Q: The target is a CinA family protein from a Bacillota bacterium: MIQQLFKKLEKEKLMLSSVESLTGGLFAASITSVPGASSIFSGGTVTYSLEAKRKFGVEAKTLEEFGAISKETAVEMAKNCLRNFSSQVAISFTGNAGPSSSEGKAVGLVFITIIIKTNTIEKTYNYRLNLDGDRAMIREQCVNFGIKTIMEKLNLLFPEEEK

The starting minibinder is: MIIFDRKRGITYVSSLDEEEVKRIERRVKGGRLKLVIEKSAEITPEAERLLQELFAKLPEVDVEIR

Folding the sequences together gives this model.
């Protein structure tokens, strides 16, 4: 799966970036585990605290009104990720990995936003997930979902010319 | 089976076939699509392909998986 994503990004000459909260850098670590990842990965950051999210560009009023665990925050995280890393594909992760609830929101509630932006394409895919399992399982599911979903969207937007 | 909530602009999906994807496409407004899909939803391979093609036509898609 991840090697296929790497090859697709490389073929289409697209750079990927990430901004992670609950996943703590696991997505970036997974992407960079493939030798040669610098050809397709611009960089990533971990915005774990509210202050870190604000410094990365999430609006204070968004955090006040919707909280860190929200679609609105995930969207702003992803938009700032595109800009800050000058990438064409950005993914954001924010949510509650547990074991305790946060912001009054259930363990396993996760928002993931994927933005794909080139000179001719701009698409935003927002996901609200309700994941099961312990903290480690929730974080791993987020990363796997992100990798799979990015590859699926890239295949649809940039289809193979051959059979 | 799909259920449209016109007031909230949300489509609820408990199963999905090709004709239901076409019904969703006809009801898309403002270039946005909001779906709530059950984890157990049975989606035919043809419906999945059509749904992803619909997603690719739209500037923004919101999906909840329950």
């Amino acid at each position: 799966m991840i090697q296929q994503l790497f090859k697709k990004l490389e073929k289409e000459k697209l750079m990927l970036s990430s901004v992670e909260s609950l996943t703590g850098g696991l997505f970036a670590a997974s992407i960079t585990s493939v030798p040669g990842a610098s050809s397709i990965f611009s960089g990533g950051t971990v915005t774990y605290s509210l202050e870190a999210k604000r410094k990365f560009g999430v609006e204070a009023k968004t955090l006040e009104e919707f909280g860190a665990i929200s679609k609105e925050t995930a969207v702003e995280m992803a938009k700032n990720c595109l800009r800050n890393f000058s990438s064409q594909v950005a993914i954001s992760f924010t949510g509650n990995a547990g074991p305790s609830s946060s912001e009054g929101k259930a363990v396993g509630l996760v928002f993931i936003t994927i933005i794909i932006k080139t000179n001719t394409i701009e698409k935003t895919y927002n996901y609200r997930l309700n994941l099961d399992g312990d903290r480690a399982m929730i974080r791993e599911q987020c990363v796997n979902f992100g990798i799979k979903t990015i590859m699926e969207k890239l295949n649809l937007l940039f289809p193979e010319e051959e059979k | 089976m799909i259920i449209f909530d016109r007031k909230r602009g949300i489509t609820y999906v408990s199963s999905l076939d090709e004709e239901e994807v076409k019904r969703i496409e006809r009801r898309v407004k403002g270039g946005r699509l909001k779906l709530v899909i059950e984890k157990s939803a049975e989606i035919t391979p043809e419906a999945e392909r059509l749904l992803q093609e619909l997603f690719a036509k739209l500037p923004e898609v919101d999906v909840e998986i329950r």

All structures and binding outcomes here are computational estimates, not measurements.

The binder's Glu60 rests against target Thr124 and hydrogen-bonds to Asn126, while its Asp62 bonds to Asn126 and forms a salt bridge with Lys71. Any binding penalty from Glu60Gln with Asp62Glu?

A: Yes, a large predicted penalty, and no reliable bound arrangement emerges. Removing one charge or lengthening the other side chain may upset these polar contacts.

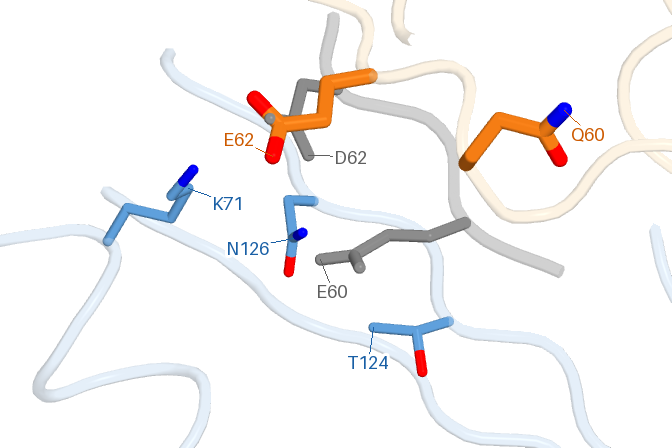
Glu60Gln and Asp62Glu overlaid on the earlier pose, with old side chains gray, new ones orange, and target Lys71, Thr124 and Asn126 blue. Each close-up shows one of several predicted models, with close polar atoms joined by dashes; the text counts only contacts that most of the models share.

Q: In the same binder strand, Val61 pairs its backbone with target Thr124 and Asn126 and touches Tyr125; Glu64 lies against target Arg128. Should Val61Met with Glu64Pro be avoided?

A: Yes, predicted binding drops sharply, and the binder cannot be placed reliably. Proline lacks an amide hydrogen and may distort the pairing strand, though methionine's bulk could also matter.

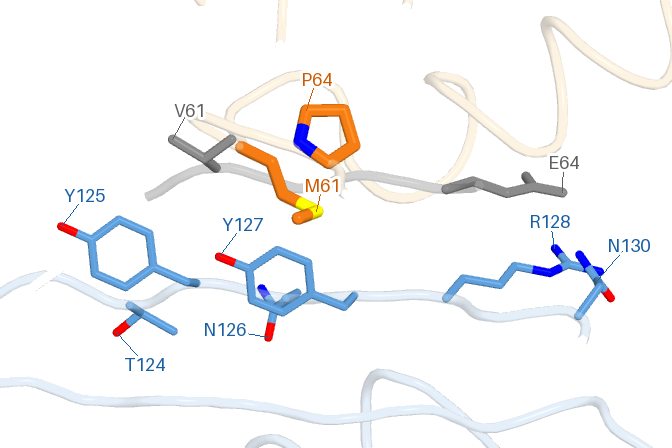
Val61Met and Glu64Pro beside target Thr124, Tyr125, Asn126 and Arg128.

Q: Binder Ile65 nestles against target Leu129, with backbone bonds to Arg128 and Asn130. How is the thermodynamic favourability of binding affected by Ile65Asn plus Asp62His, which replaces the partner of target Lys71?

A: It goes far down in the prediction, leaving no dependable complex. Losing either the hydrophobic contact or the salt bridge could be responsible.

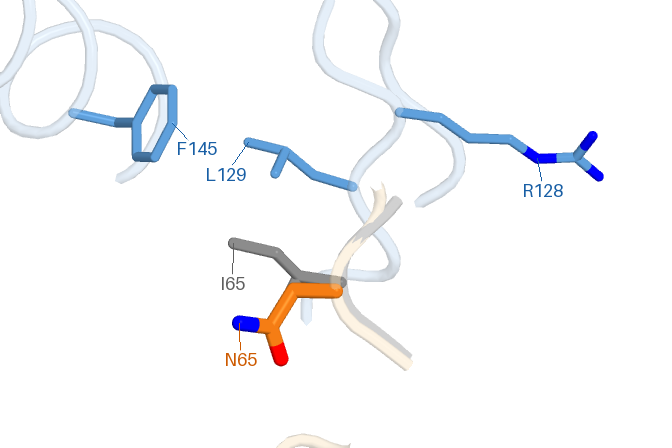
Ile65Asn overlaid on the earlier pose, with target Arg128, Leu129 and Phe145.

Q: Gln52, in the binder's second helix, hydrogen-bonds to target Lys153 and touches Leu156. Binder Val63 pairs with target Asn126 and Arg128 and contacts Tyr127. Would Gln52Leu with Val63Leu be expected to raise or lower binding?

A: Lower it greatly, most likely, and the binder's placement becomes uncertain. Leucine cannot make glutamine's side-chain hydrogen bond and favours strands less than valine; either may count.

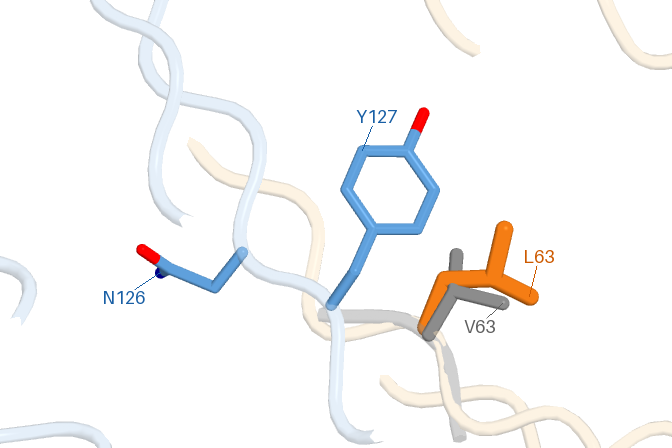
Val63Leu overlaid on the earlier pose, with target Asn126 and Tyr127.

Q: Phe55, in that binder helix, only grazes target Tyr125 and Lys153. Any binding penalty from Phe55Glu?

A: None; it's a predicted bonus, and this design replaces the start as the running best. Glu55 forms a salt bridge with Lys153, which probably outweighs the accompanying loss of Gln52's bond to that lysine and Glu60's contact with target Thr124.

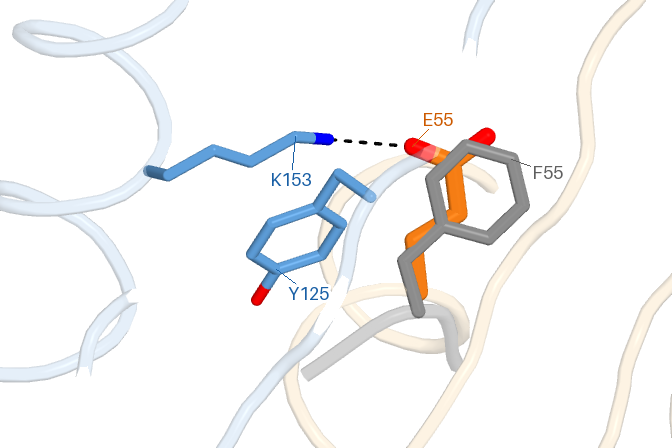
Phe55Glu with target Tyr125 and Lys153.

Q: Next door, binder Ala56 touches target Leu156, and its backbone bonds to Lys123. Should Ala56Ile be avoided?

A: As a lone replacement, yes: modelled binding drops steeply. Ile56 keeps both contacts and binder Glu60 regains target Thr124, while binder Lys57 loses a backbone bond to target Lys123. The branched side chain may shift the adjoining loop, but the contacts hardly explain so large a drop.

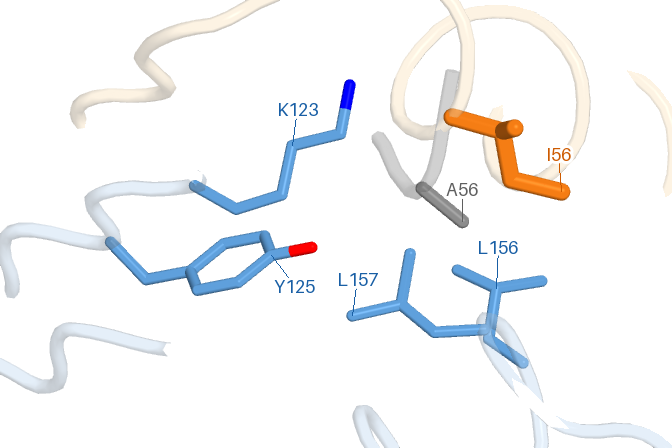
Ala56Ile with target Lys123, Tyr125, Leu156 and Leu157.

Q: The backbone of Leu58, in that binder loop, bonds to target Lys123. Binder Glu64 touches target Arg128 and now forms a salt bridge with it. How do Leu58Gly and Glu64Gln affect the favourability of binding?

A: It is computed to fall a long way, with no trustworthy bound structure. Glycine may loosen the loop, and glutamine gives up the charge facing the arginine.

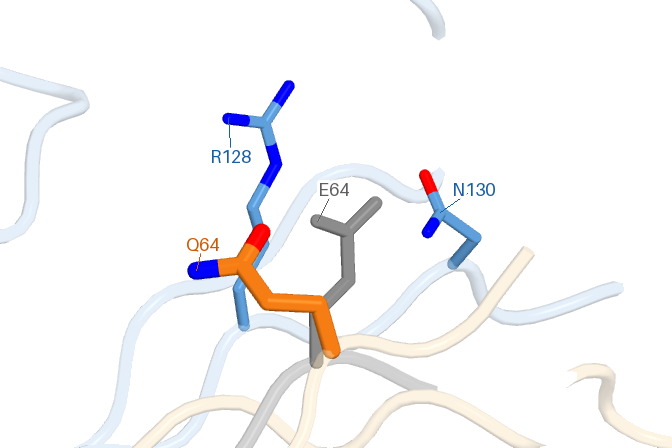
Glu64Gln overlaid on the earlier pose, with target Arg128 and Asn130.

Q: Binder Asp62 still engages target Lys71 and Asn126. Relative to the running best, would Asp62His alone raise or lower binding?

A: Lower it substantially, most likely; no convincing complex is predicted. This replacement is costly even without Ile65Asn, suggesting that a short, negative side chain suits the spot beside Lys71 better than a mostly neutral ring.

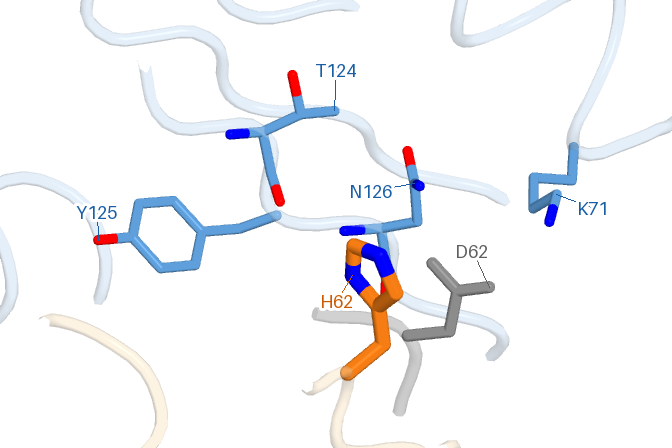
Asp62His overlaid on the earlier pose, with target Lys71 and Asn126.

Q: Binder Ala56 sits against target Leu156, and binder Val61 against target Tyr125. Any penalty from Ala56Tyr with Val61His?

A: Yes, a heavy one in predicted binding. Both positions keep their contacts, and Tyr56 also reaches target Leu157, but binder Lys57 and Glu60 lose their bonds to target Lys123 and Asn126, respectively. Fitting the larger rings may displace their neighbours.

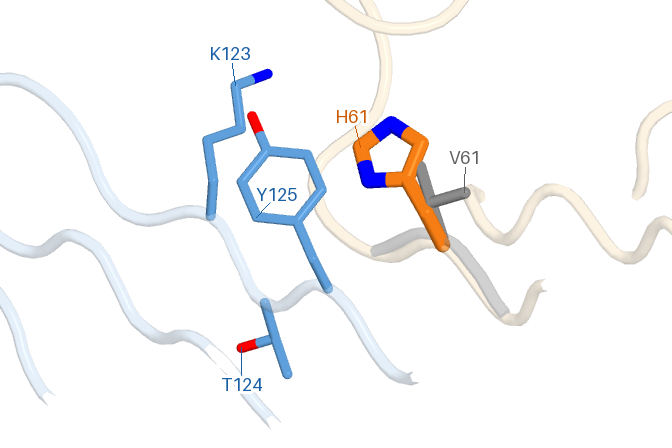
Val61His with target Lys123, Thr124 and Tyr125.

Q: In the binder loop, Leu58 and Pro59 make backbone bonds to target Lys123 and Thr124, respectively. Should Leu58Ser with Pro59His be avoided?

A: Yes, expected binding falls markedly. His59 keeps the backbone pairing, but Ser58 merely brushes Lys123. Together with the glycine design, this hints that a bulky residue at 58 supports the loop, although neither design isolates it.

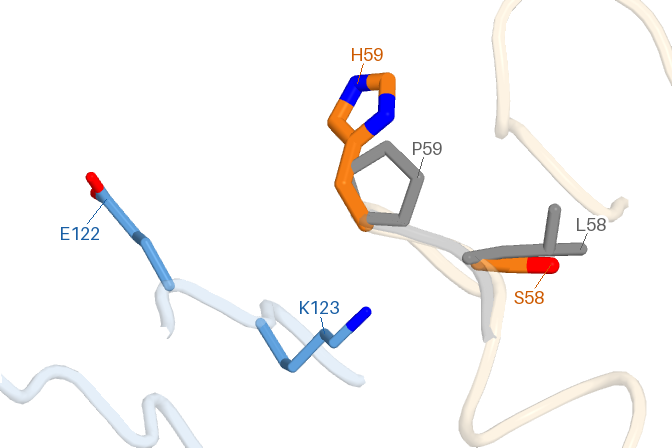
Leu58Ser and Pro59His with target Glu122 and Lys123.

Q: Binder Ala56 contacts target Lys123 and Leu156, and binder Pro59 pairs with target Thr124. How is the favourability of binding affected by Ala56Ile together with Pro59Asp?

A: It goes up in the prediction, and both join Glu55 in the running best. The old contacts at these positions persist, and Ile56 also reaches target Leu157. Binder Glu60 regains Thr124, while binder Lys57 loses its bond to Lys123. Since Ala56Ile alone fares badly, Asp59 makes the difference here, perhaps because a loop freed of proline lets the isoleucine settle against the leucines.

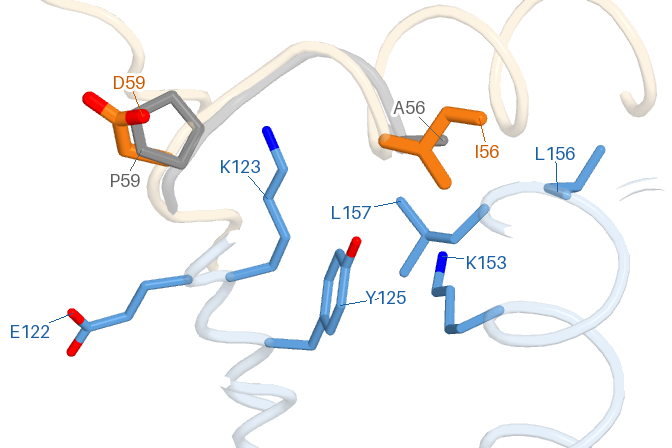
Ala56Ile and Pro59Asp with target Glu122, Lys123, Leu156 and Leu157.

Q: With binder Ile56 against target Leu156 and Leu157, would Ile56Met be expected to raise or lower binding?

A: Lower it, most likely. Met56 retains target Lys123 and Leu156 but loses Leu157, and binder Lys39 stops resting against target Asn130. The flexible chain probably fits this hydrophobic patch less snugly.

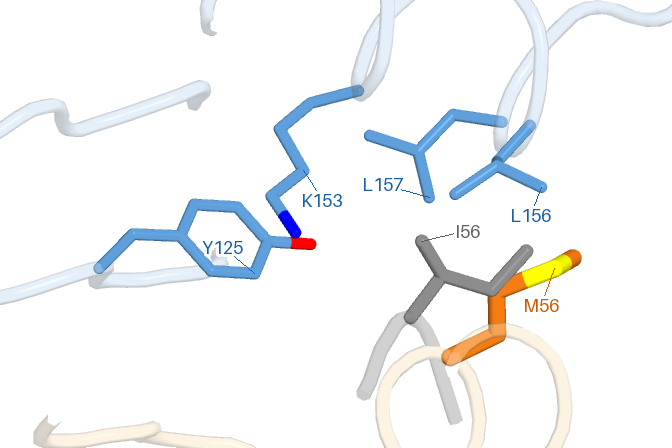
Ile56Met with target Tyr125, Lys153, Leu156 and Leu157.

Q: Arg32, in the binder's third strand, has no consistent target contact, and binder Leu58 bonds to target Lys123 through its backbone. Any binding penalty from Arg32Lys with Leu58Phe?

A: None; it's a computed bonus, and both are carried forward. Phe58 keeps the backbone bond, and binder Asp59 gains a salt bridge with Lys123. Binder Gln52 trades target Leu156 for a hydrogen bond to Glu152, and binder Lys39 loses its packing against target Asn130. Lys32 sits near target Lys71, a like charge that should hardly help. The gain may come from a repositioned loop, but neither replacement can be credited alone.

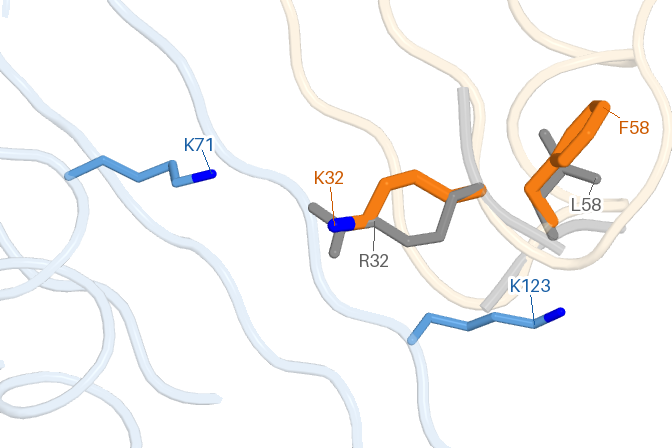
Arg32Lys and Leu58Phe with target Lys71 and Lys123.

Q: Binder Glu60 leans on target Thr124 and hydrogen-bonds to Asn126. Should Glu60Ser be avoided?

A: Not necessarily; it's predicted to be roughly neutral, and the running best keeps Glu60. Serine still contacts Thr124, while the Asn126 bond and Asp59's salt bridge disappear, suggesting that neither is essential.

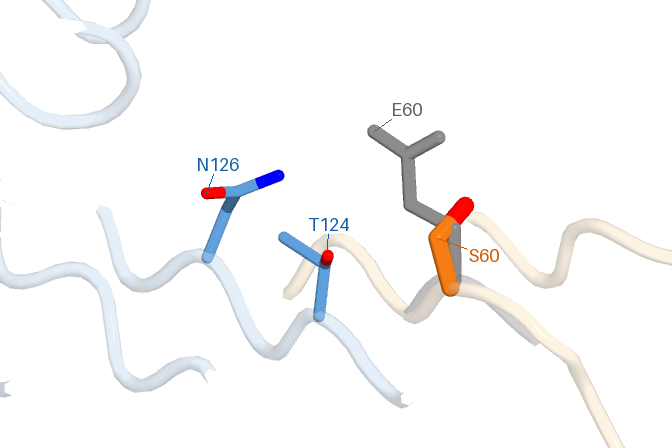
Glu60Ser with target Thr124 and Asn126.

Q: How is the favourability of binding affected by Glu60Ala, at that same position beside target Thr124 and Asn126?

A: It is predicted to go down. Alanine loses the Asn126 bond and scarcely reaches Thr124, though binder Gln52 regains target Leu156. Since serine also lacks that bond, the weaker Thr124 contact or lost polarity is the likelier cause.

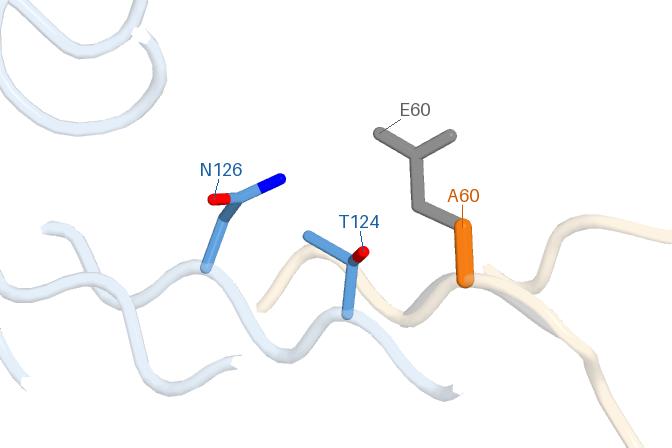
Glu60Ala with target Thr124 and Asn126.

Q: Binder Ile65 lies against target Leu129, between backbone bonds to Arg128 and Asn130. Would Ile65Met raise or lower binding relative to the running best?

A: Lower it severely, according to the prediction, which finds no reliable placement. Methionine is hydrophobic too, so isoleucine's branched, strand-favouring shape probably matters.

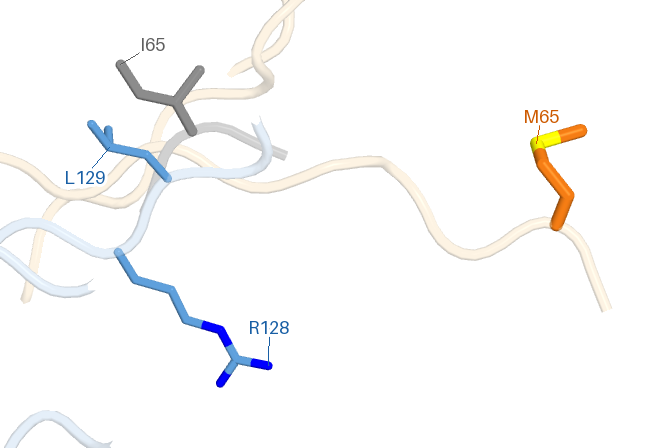
Ile65Met overlaid on the earlier pose, with target Arg128 and Leu129.

Q: Binder Gln52 now bonds to target Glu152, while binder Ile65 contacts target Leu129. Any penalty from Gln52Asn with Ile65Trp?

A: Yes, a large computed penalty, with the bound arrangement left uncertain. Tryptophan may be too bulky beside Leu129, or asparagine too short to reach Glu152.

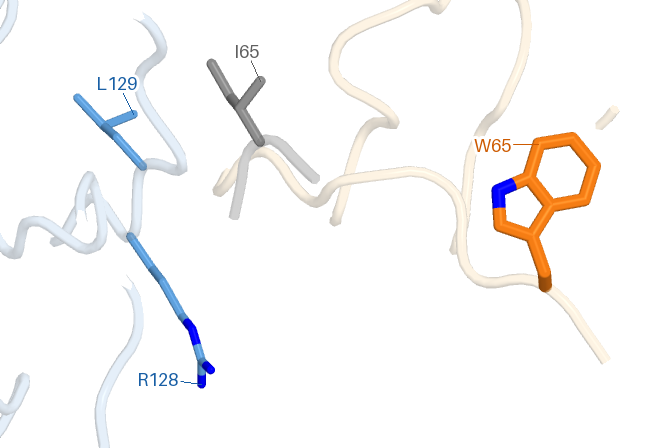
Ile65Trp overlaid on the earlier pose, with target Arg128 and Leu129.

Q: Which design is best overall?

A: The one carrying Arg32Lys, Phe55Glu, Ala56Ile, Leu58Phe and Pro59Asp. Its interface is confidently modelled, and it is predicted to bind far better than the start.

Its sequence is: MIIFDRKRGITYVSSLDEEEVKRIERRVKGGKLKLVIEKSAEITPEAERLLQELEIKFDEVDVEIR

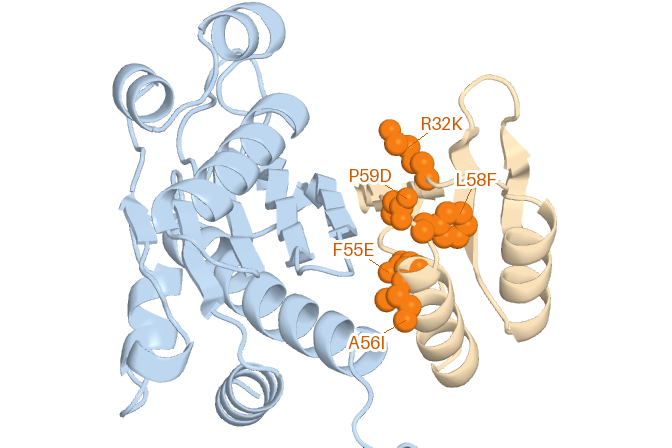
The whole final complex, with the target pale blue, the binder pale orange, and side chains that differ from the start as orange spheres.

Q: What does this target want from a binder?

A: The predictions favour backbone pairing between binder residues 59 to 65 and the target strand from Thr124 to Asn130. Branched, hydrophobic Val61, Val63 and Ile65 meet target Tyr125, Tyr127 and Leu129, while acidic Asp62 and Glu64 meet target Lys71 and Arg128. Binder position 60 accepts glutamate or serine better than alanine, and binder Lys39 adds a salt bridge to target Asp132.

Beside the strand, they favour an acid at binder position 55 facing target Lys153, and Ile56 against target Leu156 and Leu157, provided binder Asp59 accompanies it. A bulky hydrophobic residue seems to suit binder position 58.

They disfavour histidine at binder position 62 and methionine at 56 or 65. Proline within the strand, small residues at 58, and asparagine or tryptophan at 65 also look risky, though that evidence comes only from paired replacements.